Student: How does a nanobody grip a mostly helical patch where leucines and valines lie among charged side chains? The protein in question is a bacterial nucleotidyltransferase.

Target: MAGDQPSPLDTASAQVLRELAVRYGVRDIRVFGSRSRGDARPDSDLDLLVRVDYERGVGRRLVRFCLEASRLLGLRVDVVTERSLDPTLHARILREARALP

Starting nanobody: EVQLVESGGGLVQTGDSLRLSCAASGSISGAILLAWFRQAPGKQRELVARVFGNGGTRYADFAKVRFTISRDTAKQTVYLQMSSLRPEDTAVYYCAVLRSGTTYWGQGTQVTVSS

Modelled complex:
Amino acid sequence: MAGDQPSPLDTASAQVLRELAVRYGVRDIRVFGSRSRGDARPDSDLDLLVRVDYERGVGRRLVRFCLEASRLLGLRVDVVTERSLDPTLHARILREARALP
Amino acid sequence: EVQLVESGGGLVQTGDSLRLSCAASGSISGAILLAWFRQAPGKQRELVARVFGNGGTRYADFAKVRFTISRDTAKQTVYLQMSSLRPEDTAVYYCAVLRSGTTYWGQGTQVTVSS
């Protein structure tokens, strides 16, 4: 039986992101970039594609999510939404994005 | 609500060991993450060590040989055992607990390592 594809993030770190996501109104977190391909270094950025409800204060909440996640995980966390993506990158990032474990 | 109080800091010499404690006023049994951070003068607060809800631990590179994080849930306490202390370890050490979506921070304990 073939083994499972390596997760883009360990389950403990994923749980931290889930806890923070509830607080800051962030949904559907997926990992893209080098960590989704399984070739990231331990200090590689964590690139996240997320969904949010576009209501008053969403920008502030995303910044707080990103800062707190970076602090608690000990790495740079970058967050994008589908709305913020350049259309030419949209299809590639969506294809490469993987759900949290 | 969880209130955290660090203790065990002090002035020590290079090469000494020191054990920091972080006493919680509430339960930490449901915490997703328990961590120690430090902040040296003029620098940003940095992660030292983490213990996750599943018991796994992770350390910053500077700490992984010399420091050990642990917890005692019966005593609602998180520990940082520090060995082979160096002047560059001089900082205020803070504990942090992530529980129910909120990160709680202590007020810190000073560690000063003289050469």
């Amino acid at each position: 039986m073939a083994g499972d594809q390596p997760s883009p993030l360990d389950t403990a770190s994923a749980q931290v992101l889930r806890e923070l996501a509830v607080r800051y109104g962030v949904r559907d977190i997926r990992v893209f970039g080098s960590r989704s391909r399984g070739d990231a270094r331990p200090d590689s950025d964590l690139d996240l594609l997320v969904r949010v409800d576009y209501e008053r204060g969403v920008g502030r909440r995303l910044v707080r999510f990103c800062l707190e996640a970076s602090r608690l995980l000990g790495l740079r966390v970058d967050v994008v939404t589908e709305r913020s993506l350049d259309p030419t990158l949209h299809a590639r990032i969506l294809r490469e994005a993987r759900a949290l474990p | 609500e969880v209130q955290l109080v660090e203790s065990g800091g002090g002035l020590v010499q290079t090469g000494d060991s020191l054990r920091l404690s972080c006493a919680a006023s509430g339960s930490i049994s449901g915490a997703i993450l328990l961590a120690w951070f430090r902040q040296a003068p003029g620098k940003q607060r940095e992660l030292v060590a983490r213990v996750f809800g599943n018991g796994g631990t992770r350390y910053a590179d500077f700490a992984k040989v010399r420091f050990t994080i642990s917890r005692d849930t019966a005593k609602q306490t998180v520990y940082l055992q520090m060995s082979s202390l160096r002047p560059e370890d001089t900082a205020v050490y803070y504990c942090a607990v992530l529980r129910s979506g909120t990160t709680y921070w202590g007020q810190g304990t000073q560690v000063t390592v003289s050469s």

Tutor: It has to cover greasy surface without burying unpaired charges. Structures and binding verdicts here are all computed, not measured, and numbering is sequential along each chain, not an antibody scheme. Initially, binder I32, L33, F37, F52 and L98 cover a patch around target V16 and L72, while polar contacts reach target D10, E19, R23 and E68.

Student: Can I order I32A with R99L without worrying about losing binding?

Tutor: Yes, predicted binding improves, and this becomes the incumbent, the best design so far. In CDR1, alanine gives up isoleucine's contacts with target Q15 and V16 but keeps E19. In CDR3, leucine grazes target E19, where arginine had no steady partner. These contacts don't explain the gain.

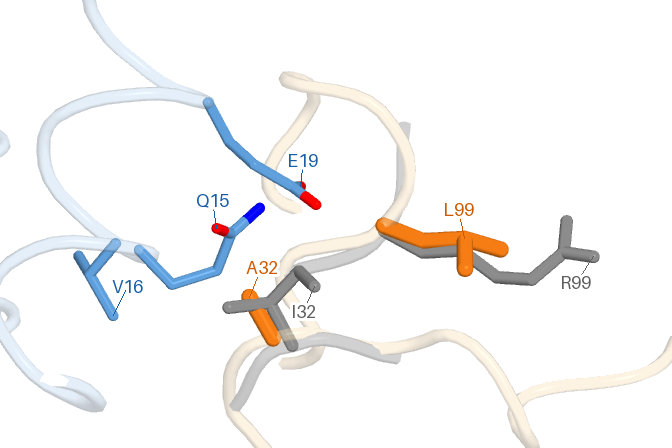
I32A and R99L near target Q15, V16 and E19, with old side chains gray, new ones orange and target residues blue. Here and below, any dashes link polar atoms that lie close in one sampled model; the text follows the consensus of the predictions, so the two can differ.

Student: What impact do F52Y and R58L have?

Tutor: Predicted binding strength falls sharply, with no reliable docking. In CDR2, F52 rests on target A12 and V16, and R58 pairs with target D10. Leucine cannot form that salt bridge, though the added tyrosine hydroxyl could also matter.

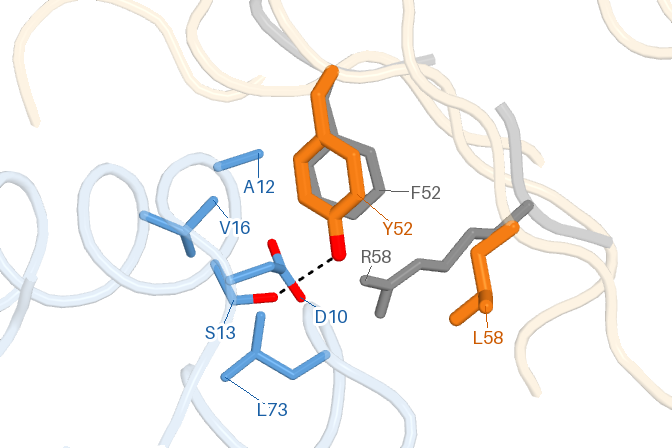
F52Y and R58L near target D10, A12, V16 and L73.

Student: How would a version with L98E, G101V and T103I compare?

Tutor: Its predicted affinity is far lower, and its placement uncertain. Binder L98 lies against target V16, E19, L20 and L72, probably poor surroundings for a negative charge. Valine may also strain the G101 backbone, which bonds to target E19, and isoleucine cannot keep T103's hydrogen bond to target E68.

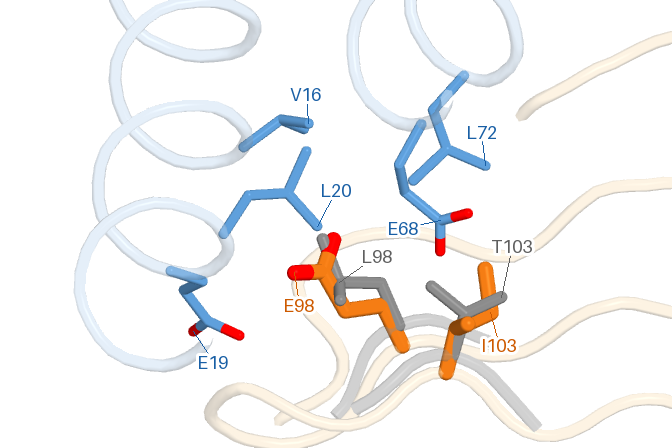
L98E and T103I overlaid on the earlier pose, near target V16, E19, L20, E68 and L72.

Student: Do L33T and T103S leave binding better or worse?

Tutor: Much worse in the prediction, which settles on no pose. Threonine is shorter and more polar than the leucine touching target L72. Serine keeps a hydroxyl for target E68 but loses a methyl, so both mutations may thin the packing.

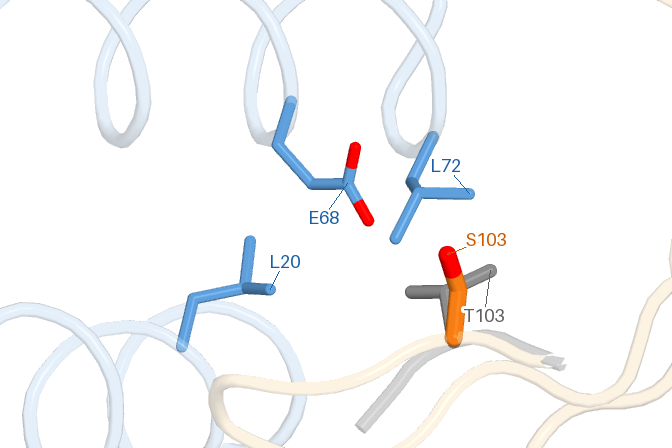
T103S overlaid on the earlier pose, near target L20, E68 and L72.

Student: What would you anticipate from R50I with G101A?

Tutor: A steep predicted decline, without a dependable complex. R50, in CDR2, hydrogen-bonds to the backbone of target L72 and L73 at a helix end, which isoleucine's side chain cannot do. Alanine's share, beside target E19, is unknown.

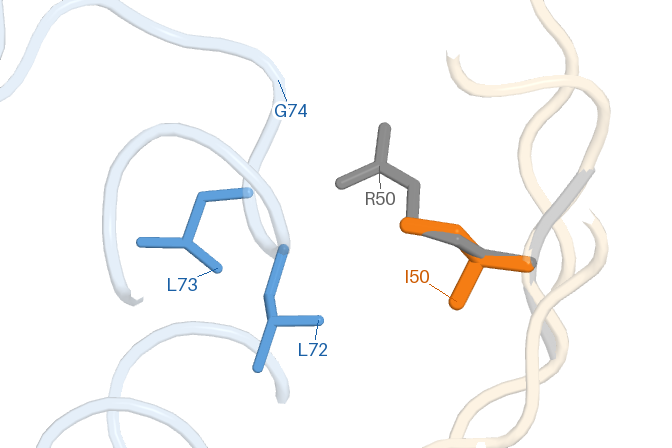
R50I overlaid on the earlier pose, near target L72, L73 and G74.

Student: What is the expected affinity change for A32Q with L33I?

Tutor: A large decrease is expected, and the binder finds no clear seat. Glutamine adds polar bulk where alanine meets target E19. Isoleucine stays greasy but branches nearer the backbone, perhaps fitting target L72 less well.

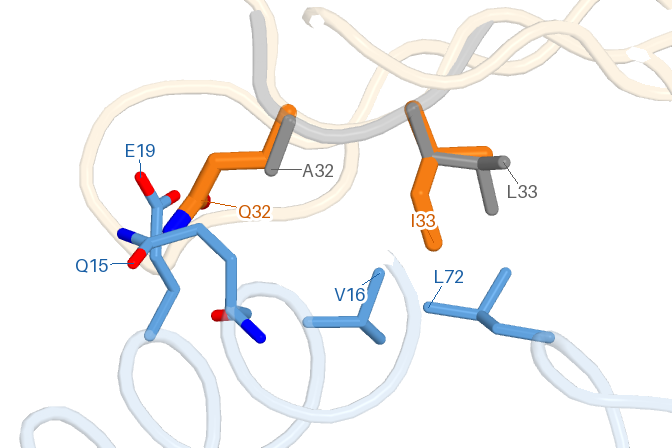
A32Q and L33I overlaid on the earlier pose, near target Q15, V16, E19 and L72.

Student: Can I safely order S100T with G101S?

Tutor: No, predicted binding drops a long way, and docking is unresolved. Both CDR3 positions hold target E19 through their backbones. The new side chains might disturb that turn, but this round cannot separate their effects.

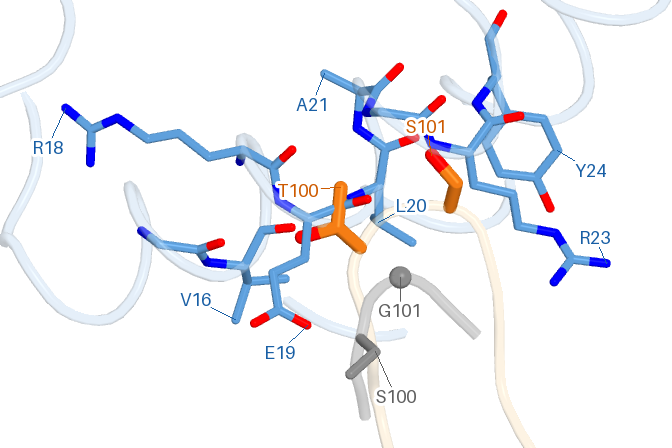
S100T and G101S overlaid on the earlier pose, near target E19, V22 and R23.

Student: How do L99E and S100Q affect binding strength?

Tutor: It decreases greatly in the model, leaving no trustworthy pose. Binder L99 brushes target E19 and the S100 backbone bonds to it. A glutamate here could repel E19, while glutamine could unsettle the loop.

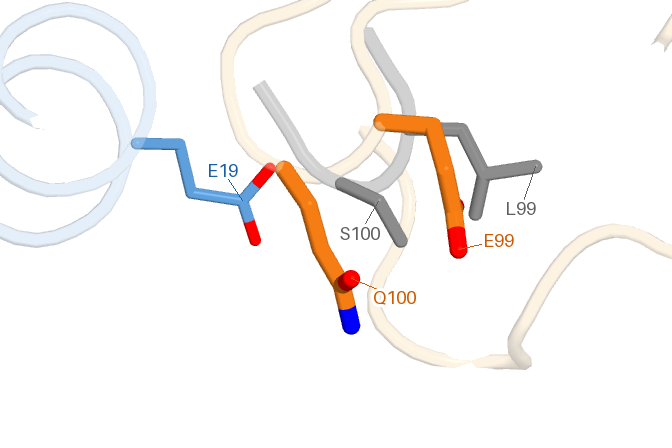
L99E and S100Q overlaid on the earlier pose, near target E19.

Student: Imagine L98M with L99R. How does affinity compare?

Tutor: It is predicted to be far below the incumbent's, with no convincing arrangement. Flexible methionine may fit between target V16, L20 and L72 less snugly than leucine. Arginine, next to target E19, undoes part of the first round.

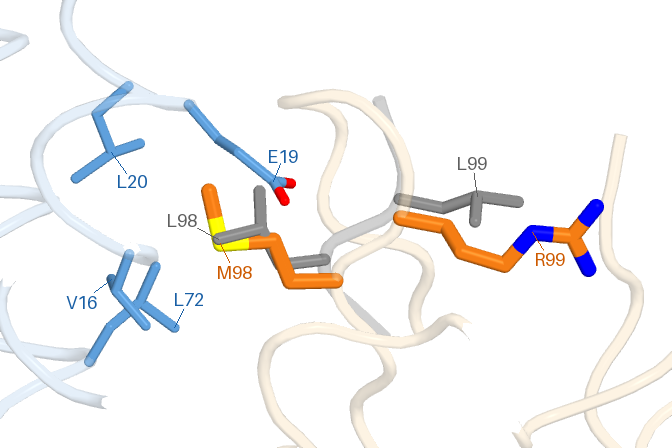
L98M and L99R near target V16, E19, L20 and L72.

Student: Is binding better or worse with L33W and G101Y?

Tutor: It is predicted to be far worse, and the binder cannot be placed reliably. Large rings replace the leucine on target L72 and the glycine against target E19. Crowding at either spot is plausible.

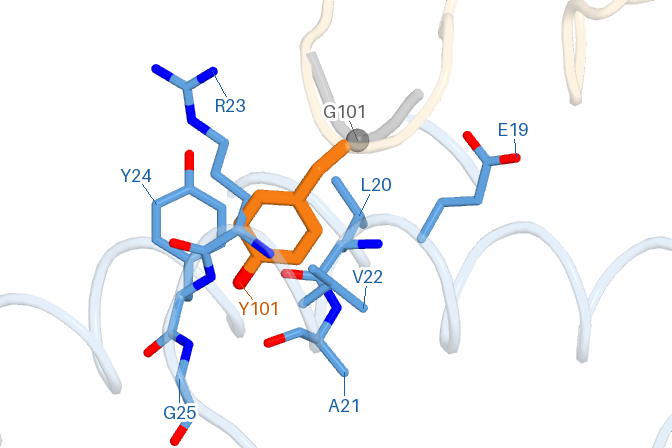
G101Y overlaid on the earlier pose, near target E19, V22 and R23.

Student: What outcome do you anticipate for N54I with T103Y?

Tutor: A large computed decline, with no settled pose. N54, in CDR2, only skims target A12. T103 bonds to target E68, and tyrosine would carry its hydroxyl much farther out, possibly overshooting that partner.

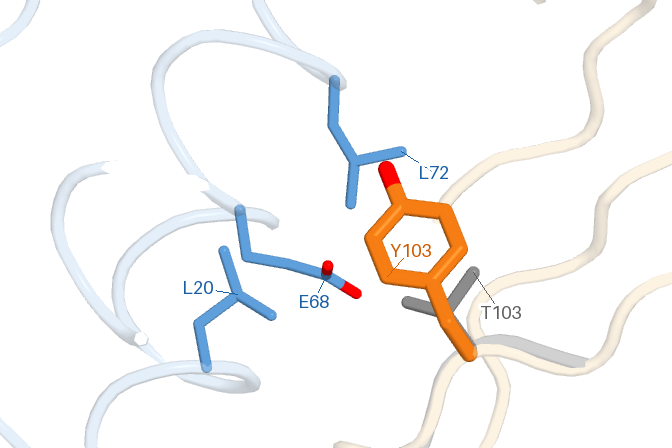
T103Y overlaid on the earlier pose, near target L20, E68 and L72.

Student: What affinity change is expected from R58K, G101S and T103V?

Tutor: A clear predicted decrease, though the complex still docks. Serine keeps the backbone bond to target E19, adds a bond to E19's own backbone and touches target V22. Binder L33 also gains target V16. But lysine hardly reaches target D10, and valine merely grazes target L20, E68 and L72. Losing the salt bridge and the E68 hydrogen bond may outweigh the gains.

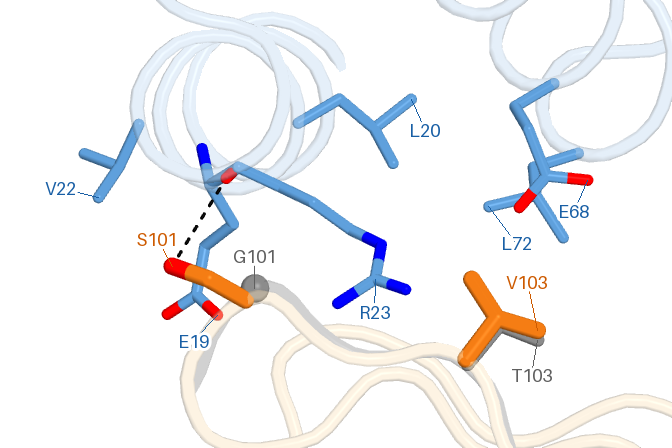
G101S and T103V near target E19, V22, E68 and L72.

Student: Can I order R58K with L98Q without losing binding?

Tutor: No, binding is expected to fall steeply, with no credible pose. Lysine may loosen the link to target D10, but the previous round docks with it. That casts suspicion on glutamine, a polar group amid target V16, L20 and L72.

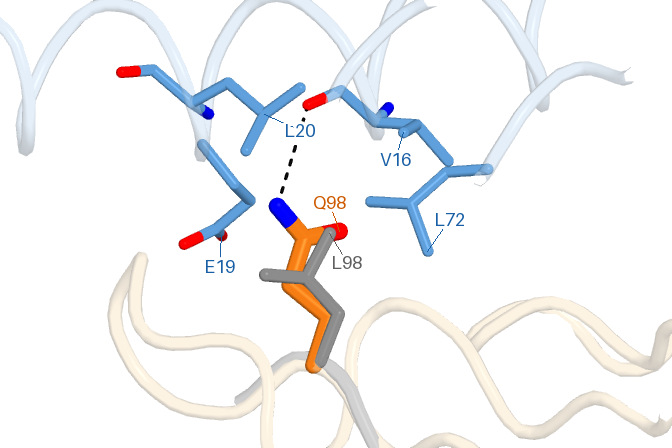
L98Q near target V16, E19, L20 and L72.

Student: What is the impact of F52Y, G56V and G101S?

Tutor: Predicted binding strength increases, making this the incumbent. Tyrosine retains target A12 and V16, and V56, in CDR2, has no steady target contact, like the glycine before it. Serine again adds a bond to target E19's backbone and packs against target V22 and R23. Binder R50 loses its bond to target L72, and binder T102 its bond to target R23. Serine may drive the gain, but it isn't isolated. Evidently neither F52Y nor G101S is harmful in every combination.

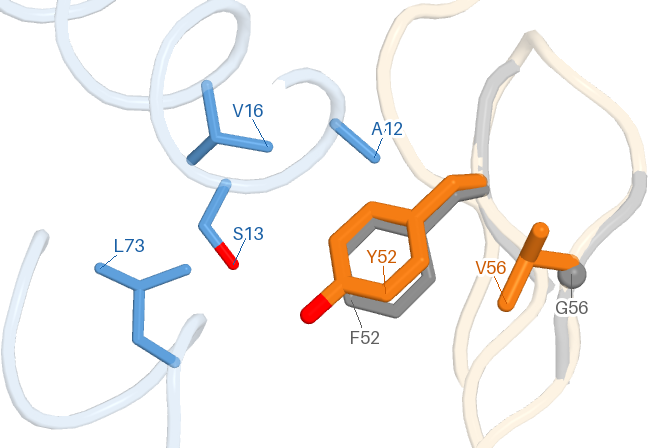
F52Y and G56V near target A12, S13, V16 and L73.

Student: How would a version with L33W, N54D and T103Q compare?

Tutor: Much lower in predicted affinity, with docking uncertain. Binder L33 now spans target V16 and L72, where tryptophan may be too big. Aspartate brings charge to a light contact with target T11 and A12, and glutamine may be too long to bond target E68 as threonine does.

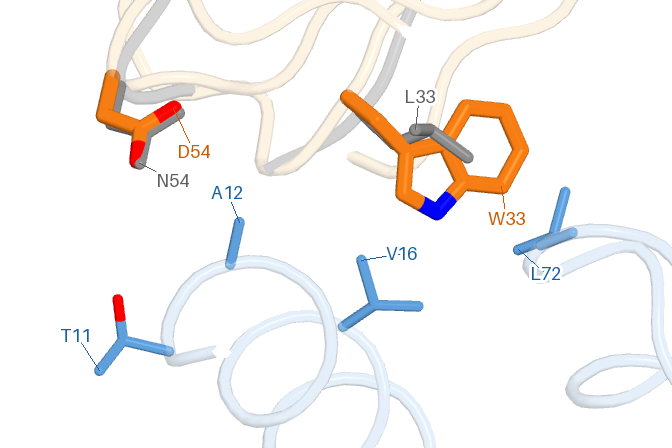
L33W and N54D overlaid on the earlier pose, near target T11, A12, V16 and L72.

Student: With Y52L and R58K, does the nanobody hold the target more or less tightly than the incumbent does?

Tutor: More tightly, by prediction, and both are carried forward. Leucine covers target A12 and S13 instead of A12 and V16. R58 has no steady partner in the design being mutated, so there is no salt bridge to forfeit, and lysine settles against target G74. Binder N54 and S101 gain packing on target A12 and E19 respectively, while binder A32 leaves target E19 and W105 leaves target R71. The smaller side chain at 52 may let the loop sit closer.

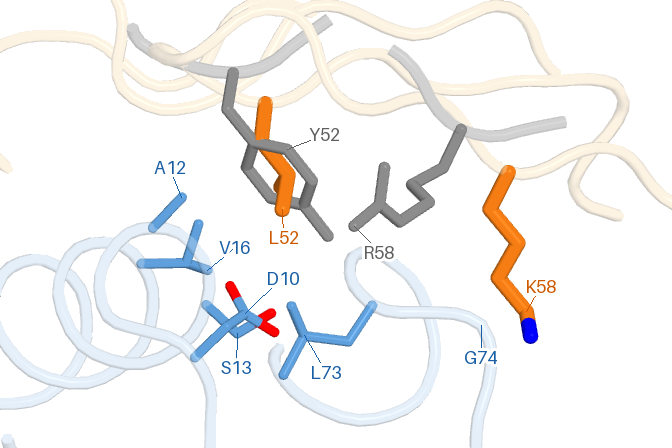
Y52L and R58K near target D10, A12, S13, V16 and G74.

Student: What would you anticipate from L52M with L99K?

Tutor: A large predicted decline. Methionine still touches target A12 and S13, and lysine grazes target E19 as leucine did. Binder K58 and S101 lose their packing on target G74 and E19, while binder A32, R50 and W105 regain contacts. These shifts don't account for so large a drop.

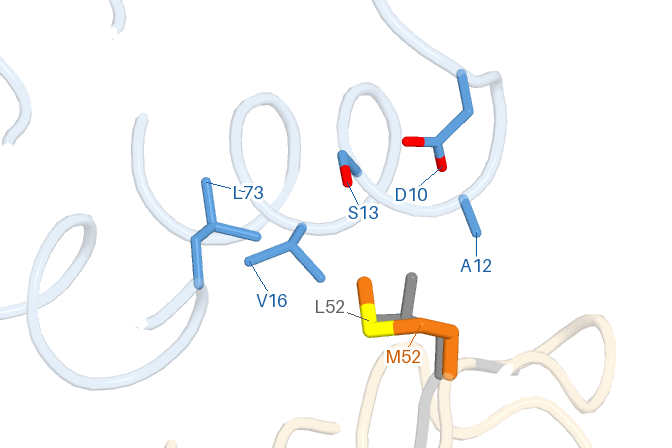
L52M near target A12, S13, V16 and L73.

Student: Which design comes out best overall?

Tutor: The incumbent from round sixteen, carrying I32A, F52L, G56V, R58K, R99L and G101S. It is predicted to bind far better than the start, although its modelled interface is only moderately certain.

Final nanobody: EVQLVESGGGLVQTGDSLRLSCAASGSISGAALLAWFRQAPGKQRELVARVLGNGVTKYADFAKVRFTISRDTAKQTVYLQMSSLRPEDTAVYYCAVLLSSTTYWGQGTQVTVSS

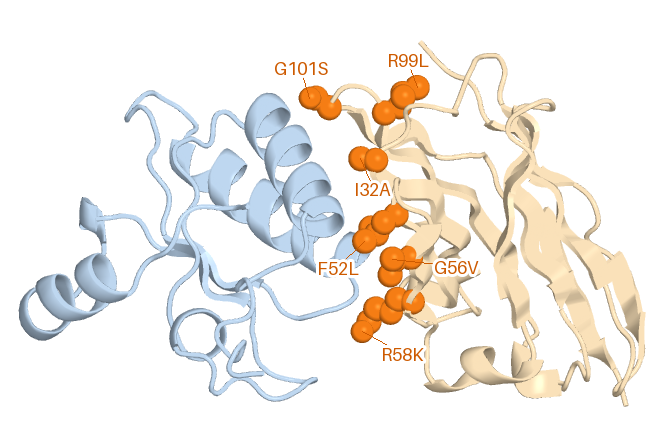
The final complex, with target pale blue, binder pale orange and side chains that differ from the start as orange spheres.

Student: So what does this target want from a binder?

Tutor: The predictions favor a compact greasy core: binder L33 and L98 over target V16, L20 and L72, with framework F37 on target R71 and L72. Beside it, they favor alanine at binder 32 and leucine at 52, the latter against target A12 and S13, with N54 and K58 at the rim.

They also favor short polar residues in CDR3. Binder S100 and S101 hydrogen-bond to target E19, and T103 to target E68. Every variant replacing L33, L98 or T103 fares worse, as does every one putting charge back at 99, although each carries other mutations too. With that caveat, the predictions argue against polar groups in the core, big rings at binder 33, 101 or 103, and giving up the short hydroxyl side chain that reaches target E68.